The target was an XRE family transcriptional regulator from Comamonas terrigena.

Target sequence: MAAVPKVKPNPEVVLSKATLNAAMQLGLNNAELAKVLGISEPSISRIASGSRHIDPHSREGQTALILVRIFRALDLLVGGDSSARNAWMTSHNKVIASVPKAAIQTVPGLVHTIDYLDGMKGAA

Starting nanobody, numbered sequentially along the chain: EVQLQASGGGLVQPGGSLRLSCAASGISVSRLIVSWYRQAPGKQREVVATIFSNGRTFYQDSVEGRFTISRDMAKNTVYLQMNSLKPEDTAVYFCNALIMSDDDVEYWGQGTQVTVSS

Structure prediction before any mutation:
Amino acid sequence: MAAVPKVKPNPEVVLSKATLNAAMQLGLNNAELAKVLGISEPSISRIASGSRHIDPHSREGQTALILVRIFRALDLLVGGDSSARNAWMTSHNKVIASVPKAAIQTVPGLVHTIDYLDGMKGAA
Amino acid sequence: EVQLQASGGGLVQPGGSLRLSCAASGISVSRLIVSWYRQAPGKQREVVATIFSNGRTFYQDSVEGRFTISRDMAKNTVYLQMNSLKPEDTAVYFCNALIMSDDDVEYWGQGTQVTVSS
């Protein structure tokens, strides 16, 4: 019999894990994720090992939240199909005017990508 | 409801091995990000190893090469194989899960004591 310890969620730890998960599911390597977040590759390695966490209130934390939203929106659209998700990320998208994987490595492209995906929920 | 049952701790001599188990119920481990944490007396809880839903693994530098995190889908269980144990590995070990699609919810198992005595 196990009891769950009464530990409040640490937002930095949760965001860090969610961001790494989103990056992996979207097919980003460490260099690409570093560009998305605007931090160094060594910083990505420290986040992955758990020796550093992403502060949700920081610039990189706000960008990370958008990345997580992109993953969730895309995953919903493709019904959890990892092959379809990867294809979408690597195929040229006329509305975004770019390959989404490359587009999200700039702030304007990141925002444009989440706006596009949010619009797809409306099916218009 | 997601529940985690951690077990497998014990007393071992330096250089010995232990395998910790974290049995999950209420959700498939394939949908979880599972981490092992440890907390030594008077120290902050620290992450030791993580396995992501796609099976990729990450380790704290001090345990890489000695510890292996893995999972068994049939038993819905995540393991931490700890080899070449050192006195510095003495701690209470906890398993932790984050549901892949729900980033605000964590689940923790009970601690299991690992003691490496010289």
């Amino acid at each position: 019999m196990a009891a769950v310890p009464k530990v409040k969620p640490n937002p930095e730890v949760v965001l860090s894990k969610a961001t790494l998960n989103a990056a992996m599911q979207l097919g980003l390597n460490n260099a690409e994720l570093a560009k998305v977040l605007g931090i160094s590759e060594p910083s990505i390695s420290r986040i992955a090992s758990g020796s550093r966490h992403i502060d949700p209130h920081s610039r990189e934390g706000q960008t990370a939240l958008i990345l997580v939203r992109i993953f969730r929106a895309l995953d919903l659209l493709v019904g959890g199909d990892s092959s379809a998700r990867n294809a979408w990320m690597t195929s040229h998208n006329k509305v975004i005017a770019s390959v989404p994987k490359a587009a999200i490595q700039t702030v304007p492209g990141l925002v444009h990508t989440i706006d596009y995906l949010d619009g797809m929920k409306g099916a218009a | 409801e997601v529940q985690l049952q951690a077990s497998g701790g014990g007393l071992v001599q330096p250089g010995g091995s232990l395998r910790l188990s974290c049995a999950a119920s209420g959700i498939s481990v394939s949908r979880l990000i599972v981490s092992w944490y440890r907390q030594a007396p008077g120290k902050q809880r620290e992450v030791v190893a993580t396995i992501f839903s796609n099976g990729r693994t990450f380790y704290q530098d001090s345990v890489e090469g000695r510890f292996t995190i893995s999972r068994d889908m049939a038993k819905n269980t995540v393991y931490l194989q700890m080899n070449s144990l050192k006195p510095e590995d003495t701690a209470v070990y906890f398993c932790n899960a984050l549901i892949m699609s729900d980033d605000d919810v964590e689940y923790w198992g009970q601690g299991t004591q690992v003691t490496v005595s010289s």

All structures and changes in binding described here were computed predictions, and none was measured in the lab.

The first trial, Leu32Tyr in CDR1 of the nanobody, made the modelled interaction much weaker. Leu32 had no consistent contact with the target, yet with tyrosine in its place the complex could no longer be modelled with confidence. There was no lost contact at this position to blame. The larger aromatic side chain may have affected how the loop sat in this particular sequence, but the contacts did not explain the result.

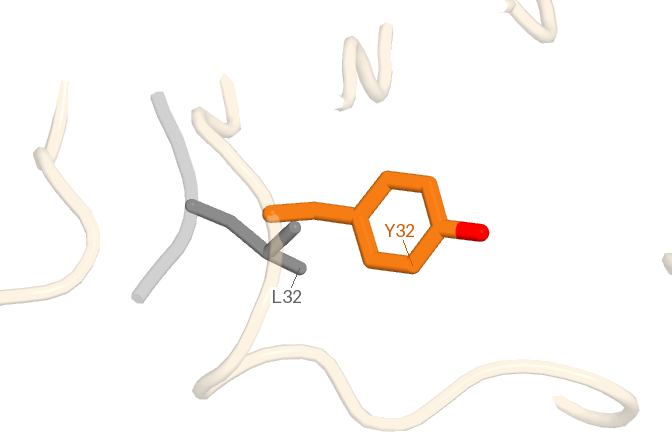
Leu32Tyr, with no target residue near enough to be drawn; in the close-ups the old side chain is gray, the new one orange and target residues blue. Each close-up shows one of several predicted models, with close polar atoms joined by dashes; the text follows the consensus of the predictions, so the two can differ.

The second trial combined Ile33Tyr/Phe52Trp and was predicted to impair binding severely. In the parent, still the starting design, Ile33 in CDR1 lay against Lys17 and Asn21 of the target, while Phe52 in CDR2 covered the target's Leu20, Asn21 and Met24. Both edits added bulk against the same helical surface, and the variant had no reliable placement on the target. Crowding was a plausible cause, although the pair could not show which edit was responsible.

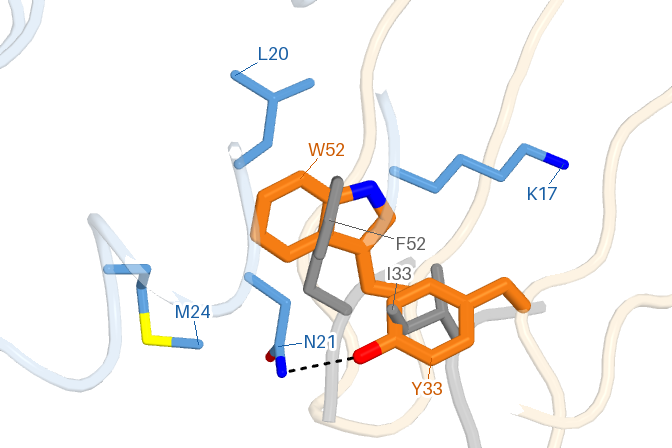
Ile33Tyr/Phe52Trp, shown with target residues Lys17, Leu20, Asn21 and Met24.

With Met100Leu, in CDR3, the modelled interaction got stronger. Met100 had rested on the target's Asn21, and leucine kept that contact while also reaching the target's Ala18. An alanine on a helix leaves a shallow hollow among its longer neighbours, and the branched end of leucine may have filled that space better than the slender, flexible methionine did. The edit was carried forward, and this design became the parent.

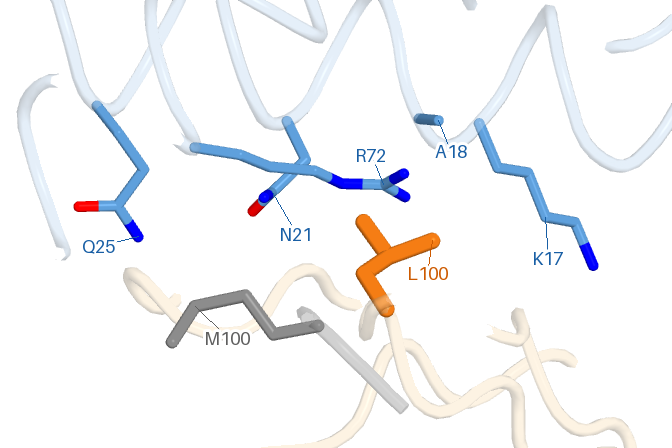
Met100Leu, shown with target residues Lys17, Ala18, Asn21, Gln25 and Arg72.

Glu106Val, further along CDR3, was far inferior to the parent by the score. Glu106 had leaned against Pro9 in the target's N-terminal loop, and the valine variant yielded no trustworthy complex. A hydrophobic residue might seem a natural partner for proline, but glutamate also offers nonpolar methylene groups, and it has more reach and a charged tip that is comfortable in water. Losing either feature could have mattered, and the contact with Pro9 did not distinguish between them.

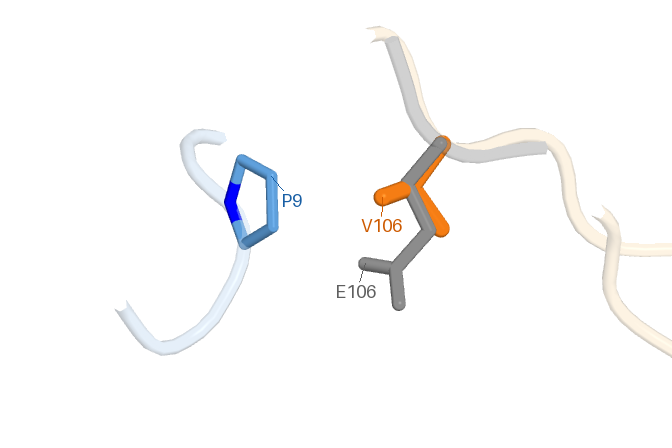
Glu106Val beside the target's Pro9, with the variant laid onto the parent's pose.

The next trial, Phe52Gln, was predicted to weaken binding greatly. In this parent the ring of Phe52 spanned Lys17, Leu20, Asn21 and Met24 of the target, and with glutamine the binding arrangement became uncertain. Leucine, methionine and the aliphatic stem of lysine make a largely nonpolar surface, well suited to a flat aromatic ring. A flexible amide would be expected to cover it poorly, even with the target's Asn21 nearby as a possible hydrogen-bond partner.

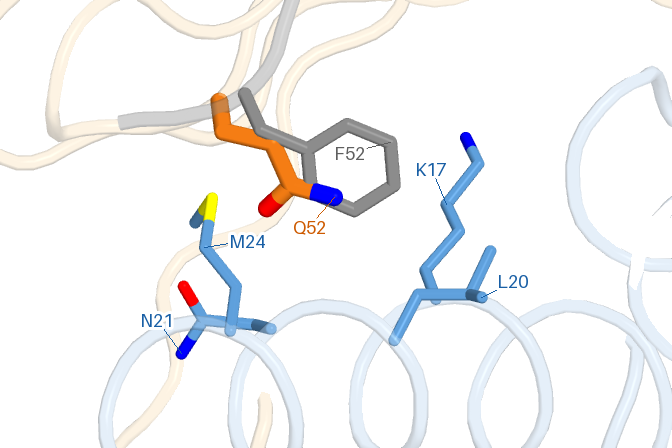
Phe52Gln, shown with target residues Lys17, Leu20, Asn21 and Met24.

Arg56Gly, also in CDR2, left the modelled interaction much weaker than the parent's. Arg56 had lain against the target's Met24, a contact that suggested a role for the length of its side chain more than for its charge. Glycine removed that side chain altogether and would also have given the loop more freedom. Either effect might explain why no dependable docking emerged for the variant.

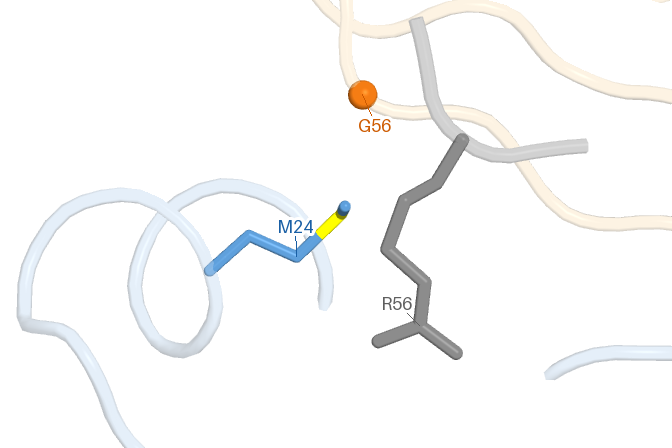
Arg56Gly, shown with the target's Met24.

The double edit Phe52Val/Glu106Tyr was also far inferior by the score. It altered both the nanobody's contact with the target helix from Lys17 to Met24 and its contact with the target's Pro9, and the resulting complex was too uncertain to interpret. Valine is hydrophobic but much smaller than phenylalanine, so it probably could not span the same patch. Tyrosine can stack well on proline, but any such benefit or harm at position 106 could not be separated from the loss of Phe52.

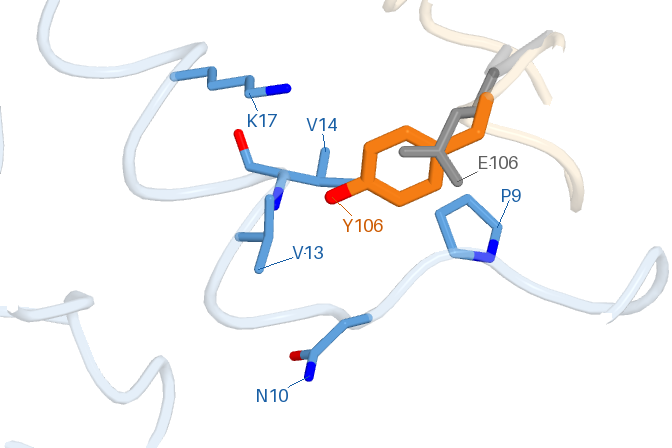
Glu106Tyr with target residues Pro9, Asn10, Val13, Val14 and Lys17, the variant laid onto the parent's pose.

For Arg56Tyr/Leu100Ile, the prediction was a large loss of binding. In the parent, Arg56 met the target's Met24 and Leu100 met its Ala18 and Asn21, whereas the variant found no convincing position on the target. Isoleucine has the same volume as leucine but branches closer to the backbone, which could have spoiled the fit near Ala18. Tyrosine, for its part, replaced a flexible charged chain with a rigid ring. Neither edit was tried alone, so the cause remained open.

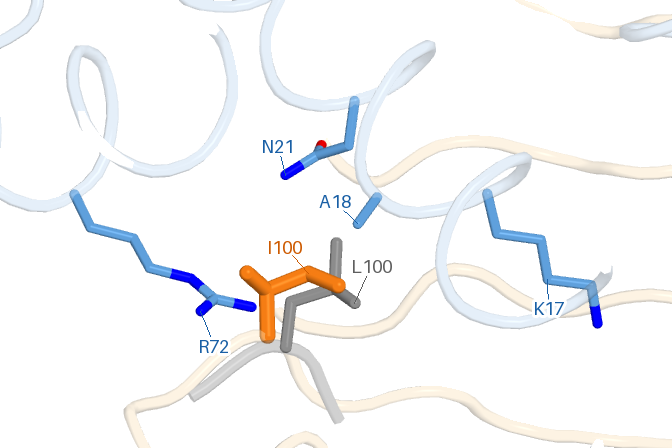
Leu100Ile, shown with target residues Lys17, Ala18, Asn21 and Arg72.

Asn54Asp/Asp104Gly made the modelled interaction much weaker. Asn54 in CDR2 had only grazed the target's Met24, while Asp104 in CDR3 had touched the target's Val14 and formed a salt bridge with its Arg72. The variant could not be placed with any assurance. One edit put a negative charge near a nonpolar residue, and the other removed a contacting side chain and probably loosened CDR3. Because these changes came together, the trial did not establish that the salt bridge itself was needed.

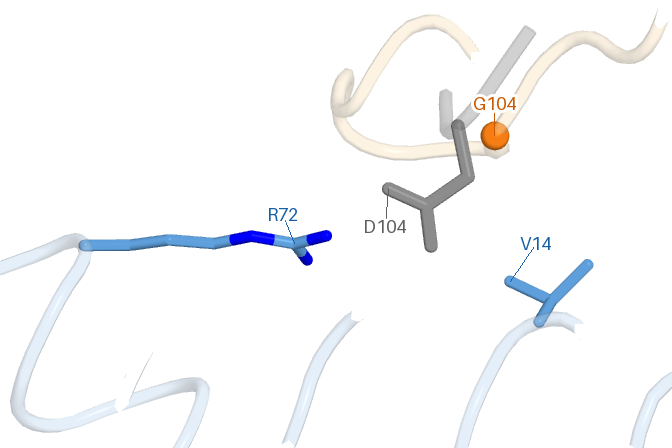
Asp104Gly, shown with target residues Val14 and Arg72.

Phe58Gln was predicted to impair binding sharply. Phe58, in CDR2, had bridged the target's Met24 and Ala48, which sit on different helical segments. Here the variant's contacts could still be read, and glutamine retained Ala48 but lost Met24. Aromatic rings associate well with methionine side chains, so the likeliest interpretation was that the narrower, polar glutamine left part of a useful hydrophobic patch uncovered.

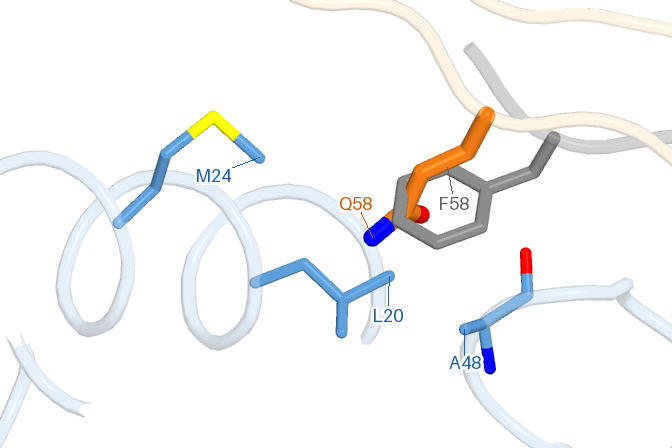
Phe58Gln, shown with target residues Leu20, Met24 and Ala48.

Ile33Leu came out far below the parent by the score. Ile33 had sat against the target's Lys17, and with leucine the model no longer settled on a credible complex. Since the two residues have the same size and similar hydrophobicity, the difference presumably lay in shape. The beta-branched isoleucine may have supported the lysine's stem, or the local nanobody backbone, in a way that leucine could not.

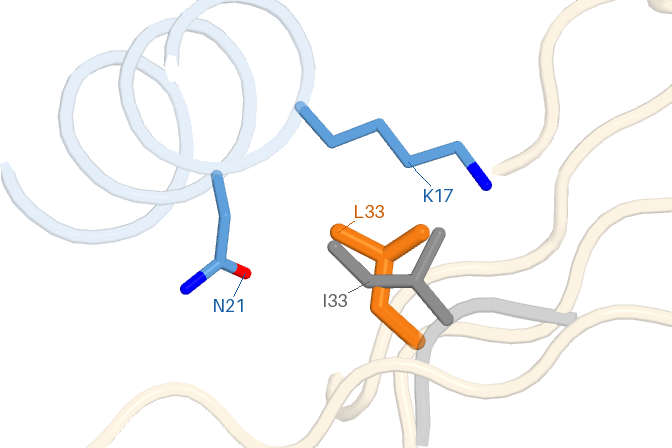
Ile33Leu, shown with target residues Lys17 and Asn21.

With Leu100Phe, the modelled interaction got weaker. The phenylalanine kept the contact with the target's Asn21 and reached its Gln25 and Phe71, but gave up Ala18. Elsewhere, the nanobody's Glu106 gained a contact with the target's Val14, while Asp104 lost its salt bridge to the target's Arg72. The ring appeared too large for the spot that leucine occupied and may have shifted CDR3 as it settled elsewhere. The new contacts evidently did not make up for that change.

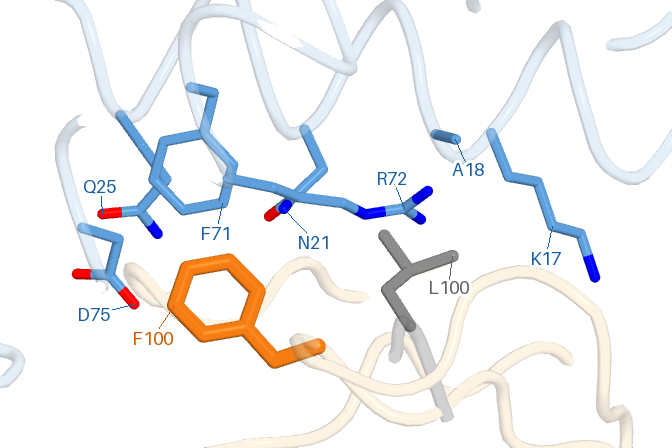
Leu100Phe, shown with target residues including Ala18, Asn21, Gln25, Phe71 and Arg72.

Arg31Lys, in CDR1, was predicted to improve binding. Neither arginine nor lysine engaged the target in any sustained way, and the positive charge was conserved, so the contacts offered no explanation for the gain. The edit was carried forward, giving a parent with both Lys31 and Leu100.

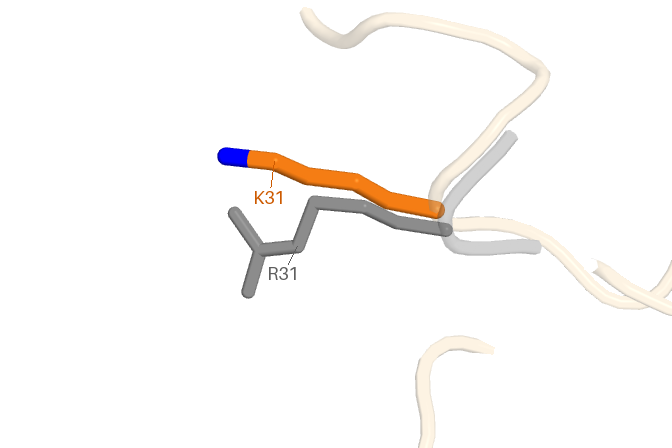
Arg31Lys, with no target residue near enough to be drawn.

The next trial paired Leu32Tyr/Asp104Pro, and the modelled interaction got much stronger. Tyr32, like the leucine before it, stayed clear of regular contact with the target. Pro104 kept the contact with the target's Val14 and added Pro9, giving up the salt bridge that aspartate had made with Arg72. The nanobody's N-terminus also engaged that of the target: Glu1 touched the target's Ala3, and Val2 both lay against the target's Val4 and formed a backbone-to-backbone hydrogen bond with it. Meanwhile, the nanobody's Asn96 lost its hydrogen bond to the target's Lys17.

Proline is nonpolar and restricts the backbone, so it may have suited the Pro9 and Val14 surface while holding CDR3 in a useful shape. That would fit the poor result of the pair that included the flexible Gly104. Even so, proline could not be given sole credit. Leu32Tyr had been strongly unfavorable alone, but in a different background, and Asp104Pro was never tested without it. Both edits passed into the new parent.

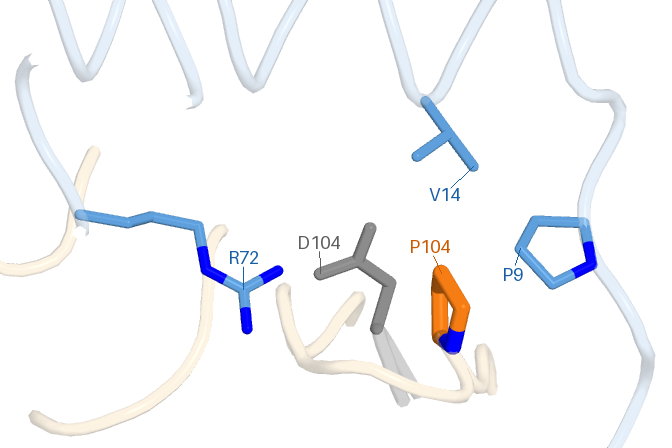
Asp104Pro, shown with target residues Pro9, Val14 and Arg72.

Asp103Thr, in CDR3, was inferior to this parent by the score. Asp103 had only brushed the target's Lys8, and threonine made no lasting contact at all. The clearer change was next door, where the nanobody's Asp102 lost the salt bridge it made with the target's Arg72 in the parent. Asp103 may therefore have helped indirectly, by orienting its neighbour or by keeping the loop negatively charged near these basic target residues.

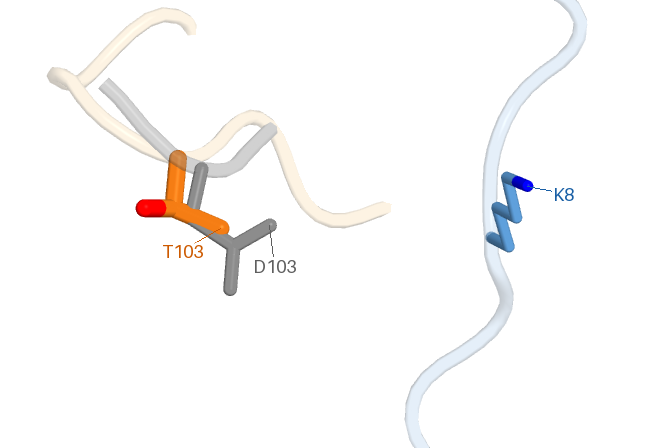
Asp103Thr, shown with the target's Lys8.

Leu100Trp was predicted to impair binding heavily. Whereas leucine had fitted against the target's Ala18 and Asn21, the tryptophan variant produced no well-defined complex. Taken with the smaller setback from phenylalanine, this suggested a limit on size at the position, where a medium aliphatic side chain fitted and progressively larger rings were harder to accommodate.

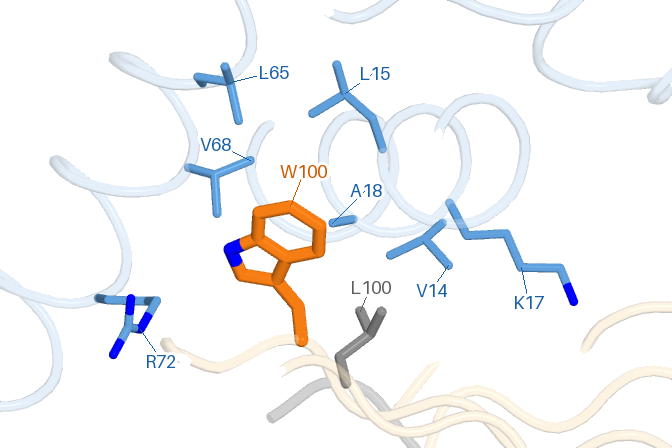
Leu100Trp, shown with target residues including Val14, Lys17, Ala18, Val68 and Arg72.

Lys31Arg restored the starting residue in CDR1 and left the modelled interaction essentially unchanged. Once again, neither side chain held a contact with the target. The earlier advantage of lysine was not reproduced in this background, which argued against treating it as a real requirement of the interface. The parent was retained, with Lys31.

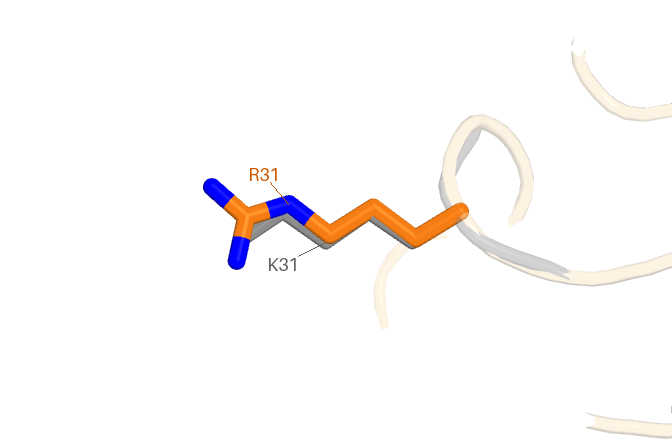
Lys31Arg, with no target residue near enough to be drawn.

The best design overall was thus Arg31Lys/Leu32Tyr/Met100Leu/Asp104Pro. It was far superior to the starting nanobody by the score, and its interface was predicted with confidence.

Final sequence: EVQLQASGGGLVQPGGSLRLSCAASGISVSKYIVSWYRQAPGKQREVVATIFSNGRTFYQDSVEGRFTISRDMAKNTVYLQMNSLKPEDTAVYFCNALILSDDPVEYWGQGTQVTVSS

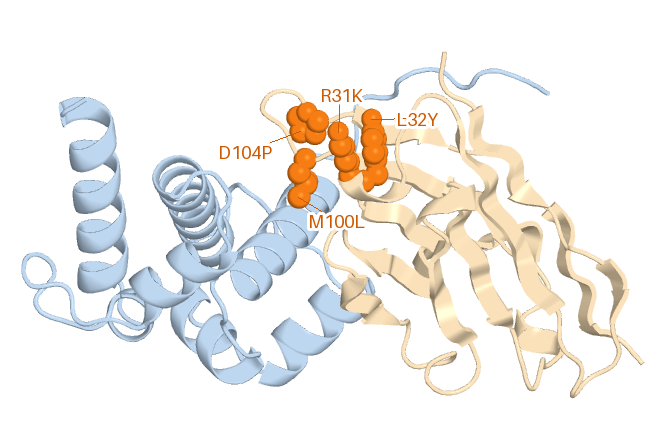
The whole final complex, with the target in pale blue, the nanobody in pale orange and the side chains that differ from the start as orange spheres.

Against this target, the predictions favored close, mostly nonpolar coverage of the helical face running from Val14 to Met24. On the nanobody, that meant phenylalanine at position 52 over the target's Lys17, Leu20, Asn21 and Met24, another phenylalanine at 58 across Met24 and Ala48, and the long side chain of Arg56 alongside Met24. The target's Lys17 was also met by Ile33, Leu98 and a hydrogen bond from Ser35, although the last two were never varied. At position 100, leucine suited the target's Ala18 and Asn21 best among the residues tried.

The favored design also held the target's N-terminal loop. The nanobody's Val2 and Glu106 made backbone hydrogen bonds with the target's Val4 and Val7, respectively, while Val105 and Tyr107 lay along the target's Val4 to Lys6 stretch. Pro104, supported only in combination with Tyr32, covered the target's Pro9 and Val14. The acidic pair Asp102 and Asp103 appeared worth keeping, with Asp102 supplying the salt bridge to the target's Arg72, whereas lysine and arginine were interchangeable at position 31 in the final background.

The predictions argued against glutamine in place of either phenylalanine, glycine at 56, aromatic bulk at 100, threonine at 103 and valine at 106. Even leucine for isoleucine at 33 was strongly disfavored, suggesting that the modelled interface depended on the shape of each side chain as well as on its hydrophobicity.